Designing a nanobody against a DUF465 domain-containing protein

The target is a DUF465 domain-containing protein from Acidobacteriota. Its site is a helical surface, mostly charged and polar, with a few hydrophobic side chains.

Target sequence: MPESANGPDSGFRPLDKHAMDMSTADPVRDELLRTSQQFRDLVNQHAEHEKRLSELQHLSFPSDEEQNEETVLKRQKLAIKDEIYAMMHHAQAGH

Starting nanobody: QVQLVESGGGSVQAGGSLRLSCAASGYTSSIFAMAWFRQAPGKGDERVAVIYRLSGITNYADSVKGRFTISQDNAKNTVYLQMNSLKPEDTALYYCASLPPRGGPLVIANWGQGTQVTVSS

Structure prediction before any mutation:
């Protein structure tokens, strides 16, 4: 079995359609966490949205209000993730 | 509608400690995060600390890291700021604020009236 599905020279991973693996070190992300209050806020808000969504998704018989909250929070979490990505790409492009 | 009431301010010598409280009432289920801000004479507002209600994640201004600790008691809908190793530059009106789930890092839903902290040298 190969240790990696991706050759070191390609610059392209065979699993790119899986979305990025957030468990690996990313020097751009680490720099933004150190230097940007805005970036830390976005990352922390994303984590808080995950916590509330987990609560809502474990309900057996959610109310109409709880179902609407889940829908709104899912959209907000996606927007936050897009903002995080945009900041990372901007920082990467500037250097 | 959320109402916020701060307490625990006062005067203290440099190197001393104070603990501030912020009691929330009303529609508290809408609170995603609570923050402490301060306003020194002739200066703008500084966000000192934030705590996220469910995750418990905290973040601090560089000027207070290692000296201040934000905490919460969700059963009482109360947030605390433990301030240690106080310096004269910590003198300010301290107030708490509730933050909504979205609207960026600067959007504030509700503010308290504040409690004065004075640190003498």
């Amino acid at each position: 079995m190969p240790e990696s599905a991706n050759g070191p020279d390609s610059g392209f991973r065979p699993l790119d359609k899986h979305a990025m693996d957030m468990s690996t070190a990313d020097p751009v992300r680490d720099e933004l966490l150190r230097t940007s209050q805005q970036f830390r806020d976005l990352v922390n808000q994303h984590a808080e949205h995950e916590k509330r969504l987990s609560e809502l998704q474990h309900l057996s018989f959610p109310s109409d209000e709880e179902q609407n909250e889940e829908t709104v929070l899912k959209r907000q979490k996606l927007a936050i993730k897009d903002e995080i990505y945009a900041m990372m790409h901007h920082a990467q492009a500037g250097h | 509608q959320v109402q916020l009431v701060e307490s625990g301010g006062g005067s203290v010598q440099a190197g001393g400690s104070l603990r501030l409280s912020c009691a929330a009432s009303g529609y508290t289920s809408s609170i995603f995060a609570m923050a402490w801000f301060r306003q020194a004479p002739g200066k703008g507002d500084e966000r000192v600390a934030v705590i996220y209600r469910l995750s418990g994640i905290t973040n601090y201004a560089d000027s207070v890291k290692g000296r201040f600790t934000i905490s919460q008691d969700n059963a009482k809908n109360t947030v605390y700021l433990q301030m240690n190793s106080l310096k004269p530059e910590d003198t300010a009106l301290y107030y708490c604020a509730s933050l909504p789930p979205r609207g960026g890092p600067l959007v504030i839903a509700n503010w308290g009236q504040g409690t004065q902290v004075t640190v003498s040298s």

All structures and outcomes here are computed, with no experimental measurement behind them. Numbering is sequential along each chain rather than by an antibody scheme. Every edit is made in the template, meaning the best nanobody so far.

Trial 1 is L54Y in CDR2, where leucine touches target Glu48, Lys51, Arg52 and Glu55 and makes a backbone hydrogen bond to Glu48. The modelled interface improves, and this becomes the template. Tyrosine keeps everything except the Glu55 contact, and binder Ser55 now also rests against Glu48. The ring probably suits the long carbon stems of these charged residues.

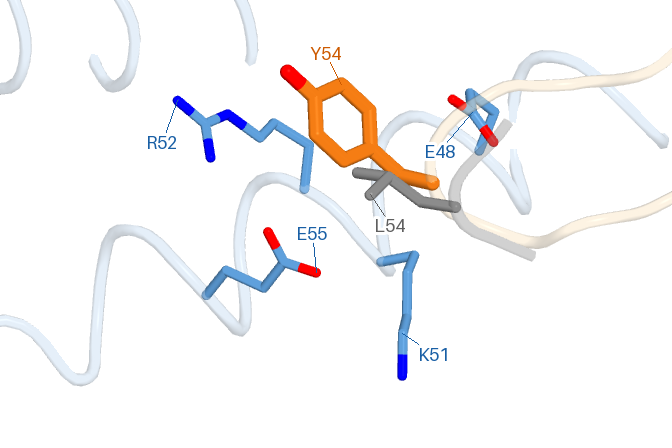
L54Y beside target Glu48, Lys51, Arg52 and Glu55, with the old side chain gray, the new one orange and target residues blue. Each close-up shows one of several predicted models, with close polar atoms joined by dashes; the text counts only contacts that most of the models share.

Trial 2, P105A, replaces a CDR3 proline lying against target Asp41. Predicted binding is essentially unchanged, so the template stays. Alanine has no lasting contact, and binder Arg102 leaves target Gln76, suggesting that neither contact matters much.

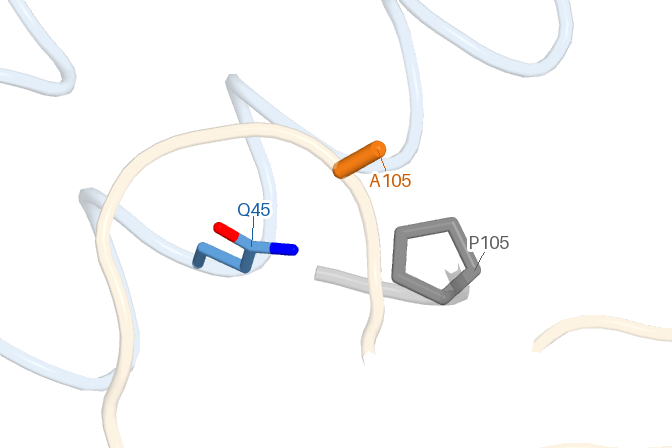
P105A near target Gln45, with the old binder laid onto the new pose.

Trial 3 is S55P. This serine nestles against target Glu48, hydrogen bonding through both backbone and side chain. The result is a large predicted loss, with no reliable binding pose. Proline has neither an amide hydrogen nor a hydroxyl, so it probably forfeits both bonds.

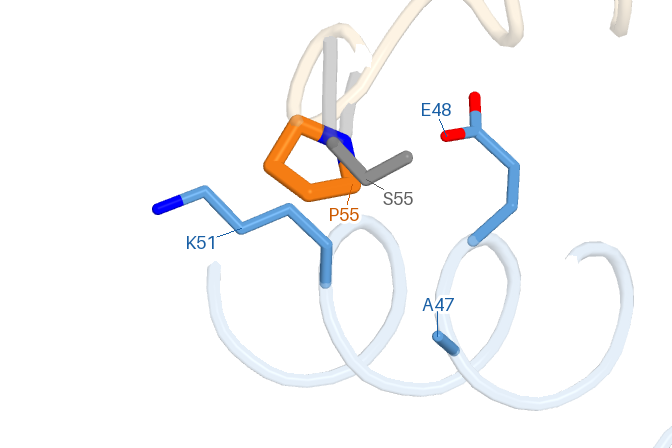
S55P overlaid on the earlier pose, near target Ala47, Glu48 and Lys51.

Trial 4 pairs Y52S with Y54F. Binder Tyr52 covers target Asn44, Gln45 and Glu48, while Tyr54 lies on target Glu48, Lys51 and Arg52. Predicted binding is much weaker, and the nanobody's placement becomes uncertain. Losing the ring at 52 is the bigger chemical change, but neither edit is isolated.

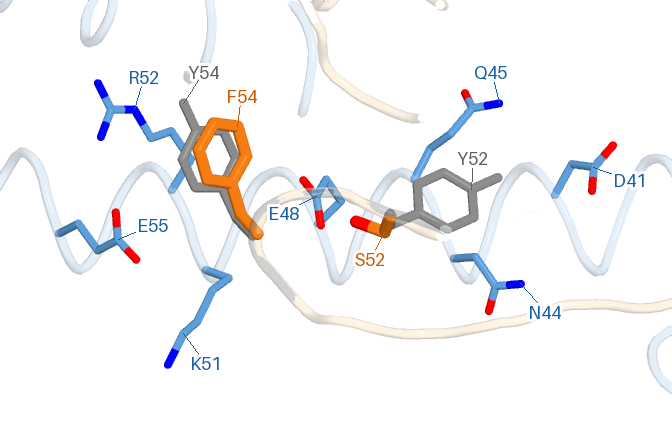
Y52S and Y54F on the earlier pose, near target Asn44, Gln45, Glu48 and Arg52.

Trial 5 combines Y27K, Y52N, Y54W and I57S. Besides those two tyrosines, it changes CDR1 Tyr27, which grazes target Glu65, and Ile57, which leans on target Asn44. The variant is far inferior by the score. No clear pose emerges, perhaps because so much CDR2 packing changes at once.

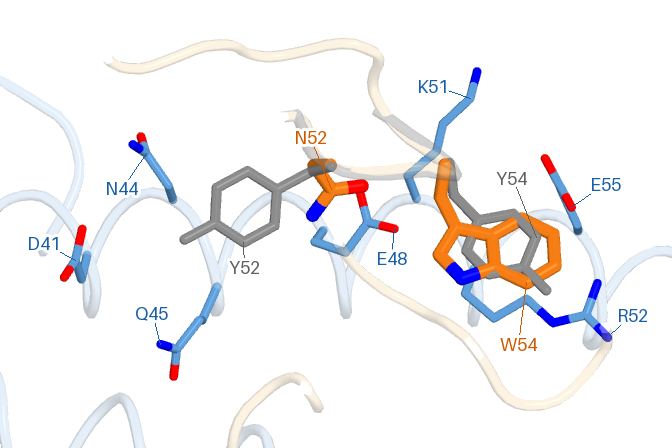
Y52N and Y54W on the earlier pose, near target Asn44, Glu48 and Lys51.

Trial 6, F32T, alters a CDR1 ring touching target Glu48, Arg52 and Leu73. The edit is expected to hurt. Threonine reaches only Glu48, and binder Ser55 loses its packing there. A short side chain apparently cannot span this gap.

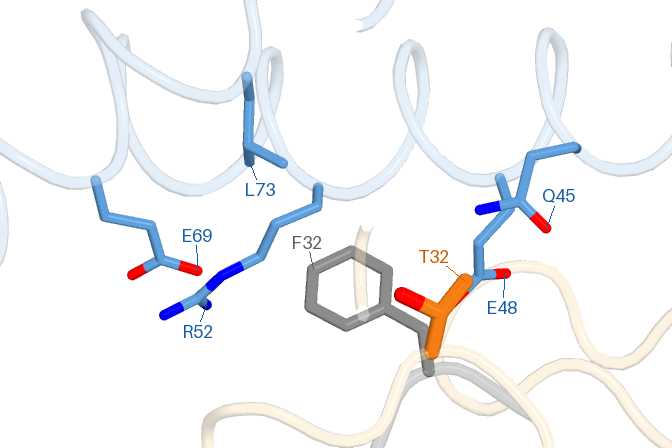
F32T among target Glu48, Arg52, Glu69 and Leu73.

Trial 7 makes Y54W, I57W, P101Y and G104A. The CDR2 pair contacts the target helix between Asn44 and Arg52. In CDR3, Pro101 has a backbone hydrogen bond to target His49, and Gly104 brushes target Gln45. The modelled interface deteriorates sharply. The nanobody docks differently, with Trp54 on target Gln38, Glu83 and Met87, Trp57 on target Phe12 and Ala86, and Tyr101 bonded to target Asp41. The added bulk may not fit the original arrangement.

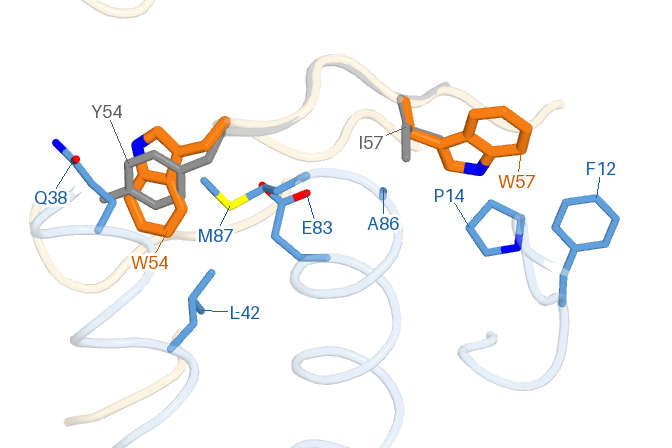
Y54W and I57W near target Phe12, Gln38, Glu83 and Met87, with the old binder laid onto the new pose.

Trial 8 is R53K with Y54D, at two residues whose backbones bond to target Glu48. A heavy predicted loss follows, without a dependable pose. Aspartate might repel that glutamate, though the lysine's share is unknown.

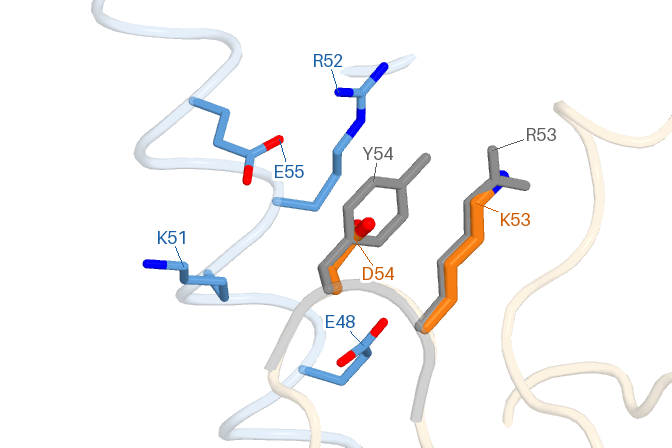
R53K and Y54D on the earlier pose, near target Glu48, Lys51, Arg52 and Glu55.

Trial 9 brings Y52W, Y54D, I57T and R102Y. The CDR2 residues cluster around target Asn44 and Glu48, while binder Arg102 touches target Gln76 and Ile80 and forms a salt bridge with Glu83. Predicted binding is far weaker. The pose is too uncertain for contacts to say which edit is responsible.

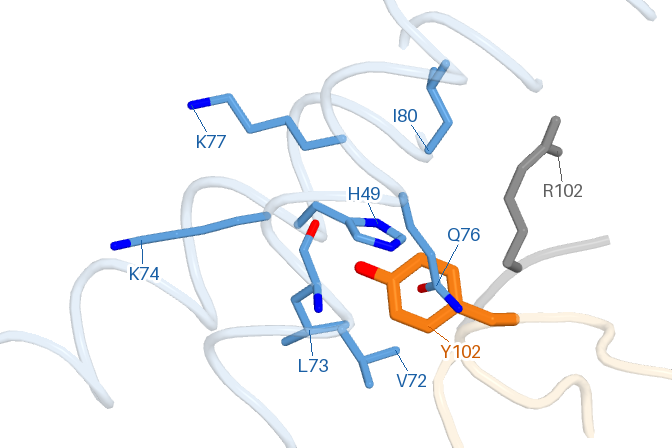
R102Y on the earlier pose, near target His49, Leu73, Gln76 and Ile80.

Trial 10 joins F32Y and G103R. Binder Phe32 sits on target Glu48, Arg52 and Leu73, and Gly103 has no regular partner. This is a predicted gain, and both edits enter the template. Tyr32 keeps target Arg52 and Leu73 and hydrogen bonds to Glu69, while Arg103 only skims target Gln45. The new hydroxyl is a plausible cause, but it is not tested alone.

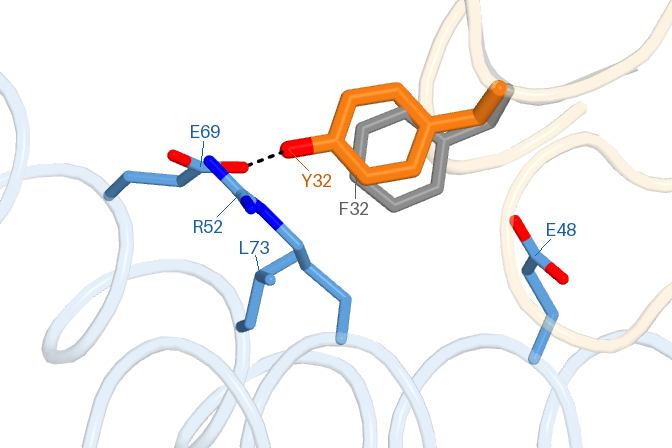
F32Y among target Glu48, Arg52, Glu69 and Leu73.

Trial 11 comprises G56S, R102M, L106F and I108V. Binder Arg102 touches target Ile80 and pairs with Glu83, Gly56 grazes target Glu48, and the other two lack steady contacts. The variant is superior by the score, so all four carry forward. Met102 rests on target Gln45 and makes a backbone hydrogen bond to His49, and binder Arg103 gains target Gln76. Phe106 brushes target Asp41, while Ser56 and Val108 have no lasting partner. The new CDR3 contacts may outweigh the lost salt bridge, though no single edit can be credited.

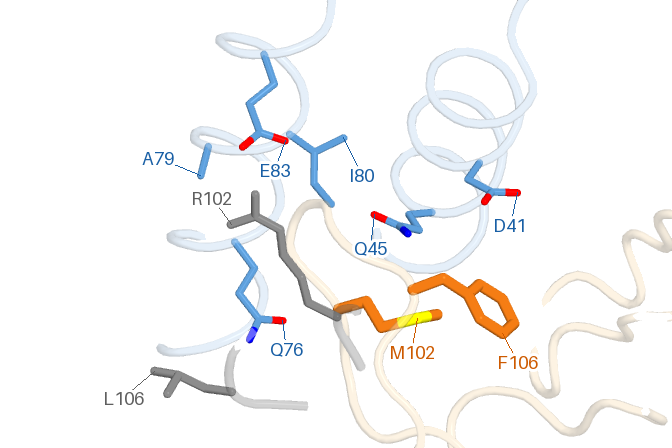
R102M and L106F with target Asp41, Gln45, Ile80 and Glu83.

Trial 12 is Y52R with M102Y. Binder Tyr52 touches target Asn44 and Glu48, and Met102 engages target Gln45 and His49. The pair is expected to hurt badly. The pose shifts: Arg52 keeps only target Glu48, and Tyr102 moves to target Gln76, Ala79, Ile80 and Glu83. Binder Tyr27, Pro101 and Arg103 each lose a contact, which probably costs more than the new ones return.

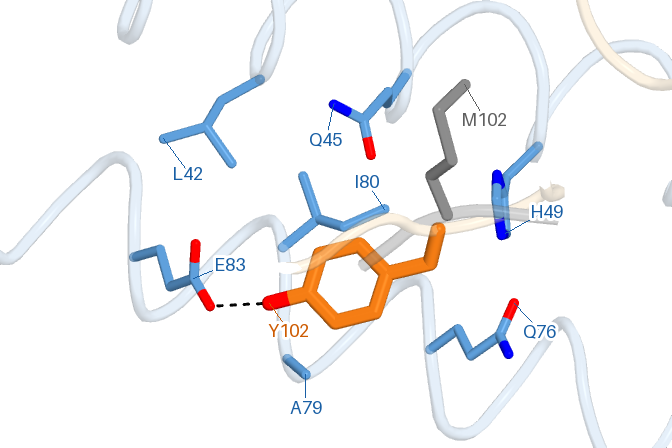
M102Y with target Gln45, His49, Gln76, Ile80 and Glu83.

Trial 13, R53E, reverses the charge of a residue that bonds to target Glu48 through its backbone. The modelled interface deteriorates greatly. That bond survives, but binder Met102 loses its bond to target His49, and Arg103 leaves target Gln76. Repulsion between the glutamates may unsettle the wider interface.

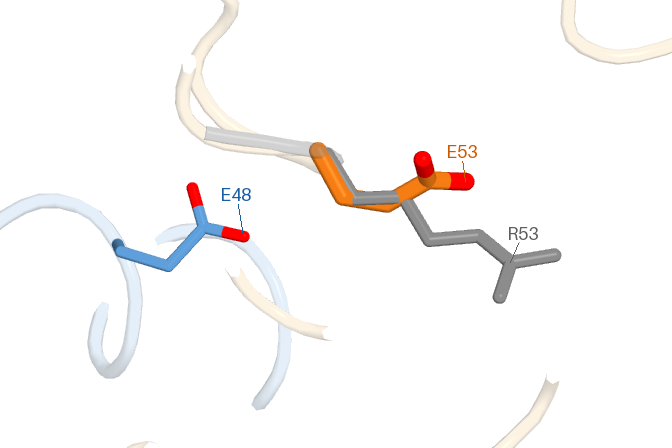
R53E beside target Glu48.

Trial 14 makes Y52R, R53N, M102Q and R103M. The CDR2 pair holds target Asn44 and Glu48, and the CDR3 pair holds target Gln45, His49, Gln76 and Ile80. By the score it is far inferior. No trustworthy pose remains, possibly because both loops are disturbed together.

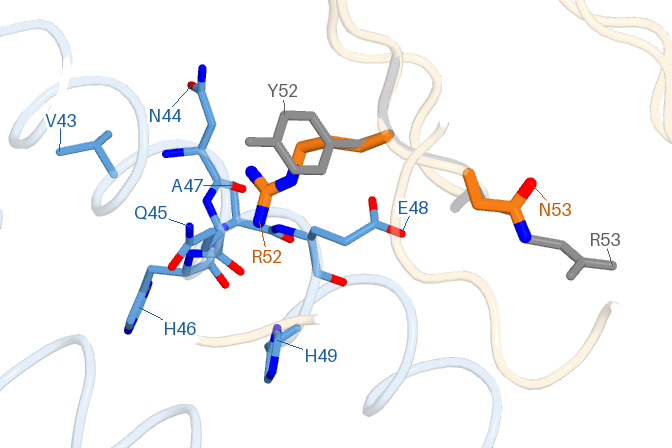
Y52R and R53N on the earlier pose, near target Asn44, Gln45 and Glu48.

Trial 15 is Y52N alone, at the ring lying on target Asn44 and Glu48. The predicted loss is large, and the pose is unresolved. This isolates position 52, where tyrosine probably supplies a broad packing face that asparagine cannot.

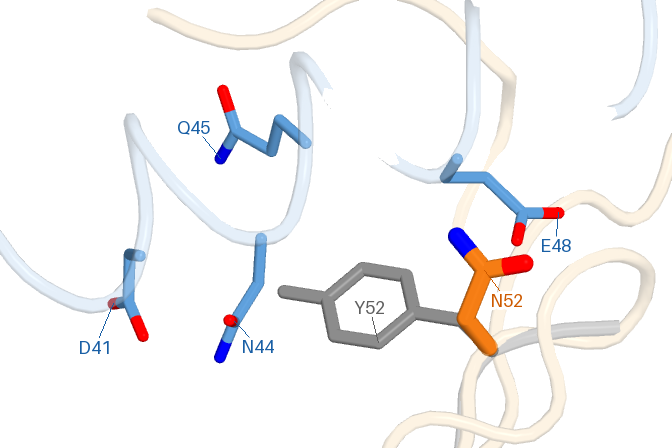
Y52N on the earlier pose, near target Asp41, Asn44, Gln45 and Glu48.

Trial 16 combines Y27H, R53Y, I57P and F106L. The old residues respectively bond to target Glu65, bond to Glu48, lean on Asn44 and graze Asp41. Predicted binding is much weaker, with no settled placement. Proline might distort CDR2, but the contacts cannot confirm it.

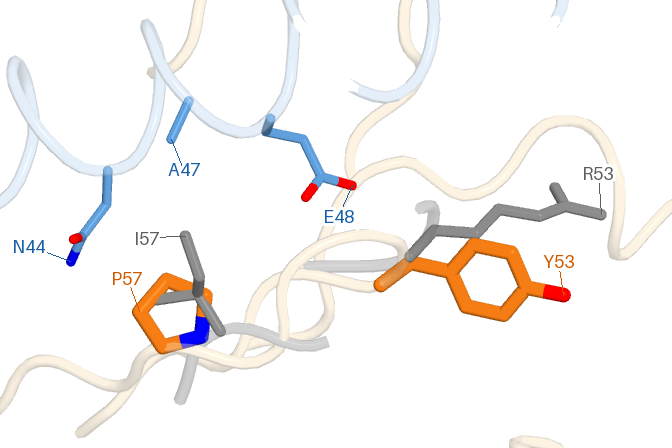
I57P and R53Y near target Asn44, Ala47 and Glu48.

Trial 17 is Y27S with I57F. Binder Tyr27 hydrogen bonds to target Glu65, and Ile57 touches target Asn44. Together the edits are expected to hurt. Phe57 adds target Ala47, but Ser27 loses its partner, binder Asn59 and Met102 lose bonds to target Gln37 and His49, and Ser55 loses its packing. The extra contact seems too little compensation.

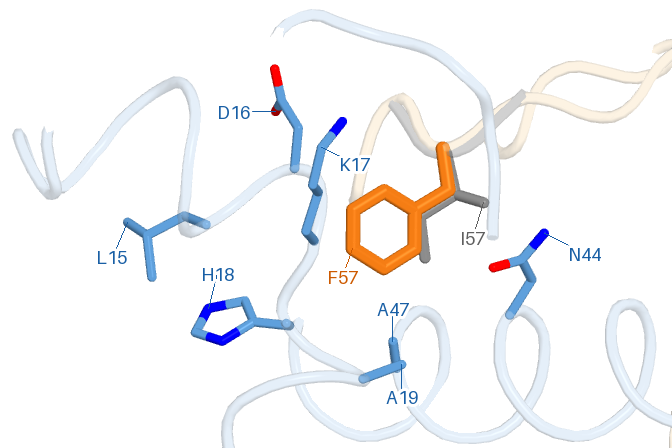
I57F near target Asn44 and Ala47, with the old binder laid onto the new pose.

The best design is the template from trial 11, carrying F32Y, L54Y, G56S, R102M, G103R, L106F and I108V. Its predicted binding is far stronger than the starting nanobody's, and its interface is modelled with confidence.

Final sequence: QVQLVESGGGSVQAGGSLRLSCAASGYTSSIYAMAWFRQAPGKGDERVAVIYRYSSITNYADSVKGRFTISQDNAKNTVYLQMNSLKPEDTALYYCASLPPMRGPFVVANWGQGTQVTVSS

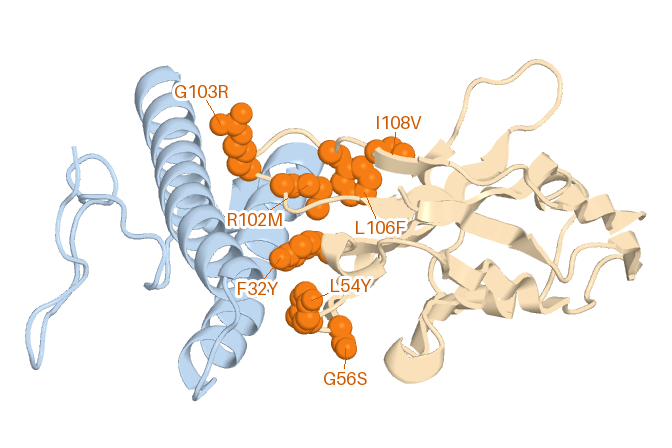
The final complex, with the target pale blue, the binder pale orange and side chains that differ from the start as orange spheres.

The predictions favor a CDR2 wrapped around target Glu48, with backbone hydrogen bonds from binder positions 53 to 55, a serine hydroxyl at 55, arginine at 53 and tyrosines at 52 and 54. In CDR1 they favor a ring at 32 that reaches target Arg52 and Leu73, with tyrosines at 32 and 27 bonding to target Glu69 and Glu65. In CDR3, Met102 and Arg103 cover target Gln45, His49, Gln76 and Ile80, although each arrives alongside other edits. Framework Arg47 keeps its salt bridge to target Asp41. The things to avoid are acidic residues near target Glu48, proline at binder position 55, small side chains at 32 or 52, and bulky combinations that pull the loops out of this pose.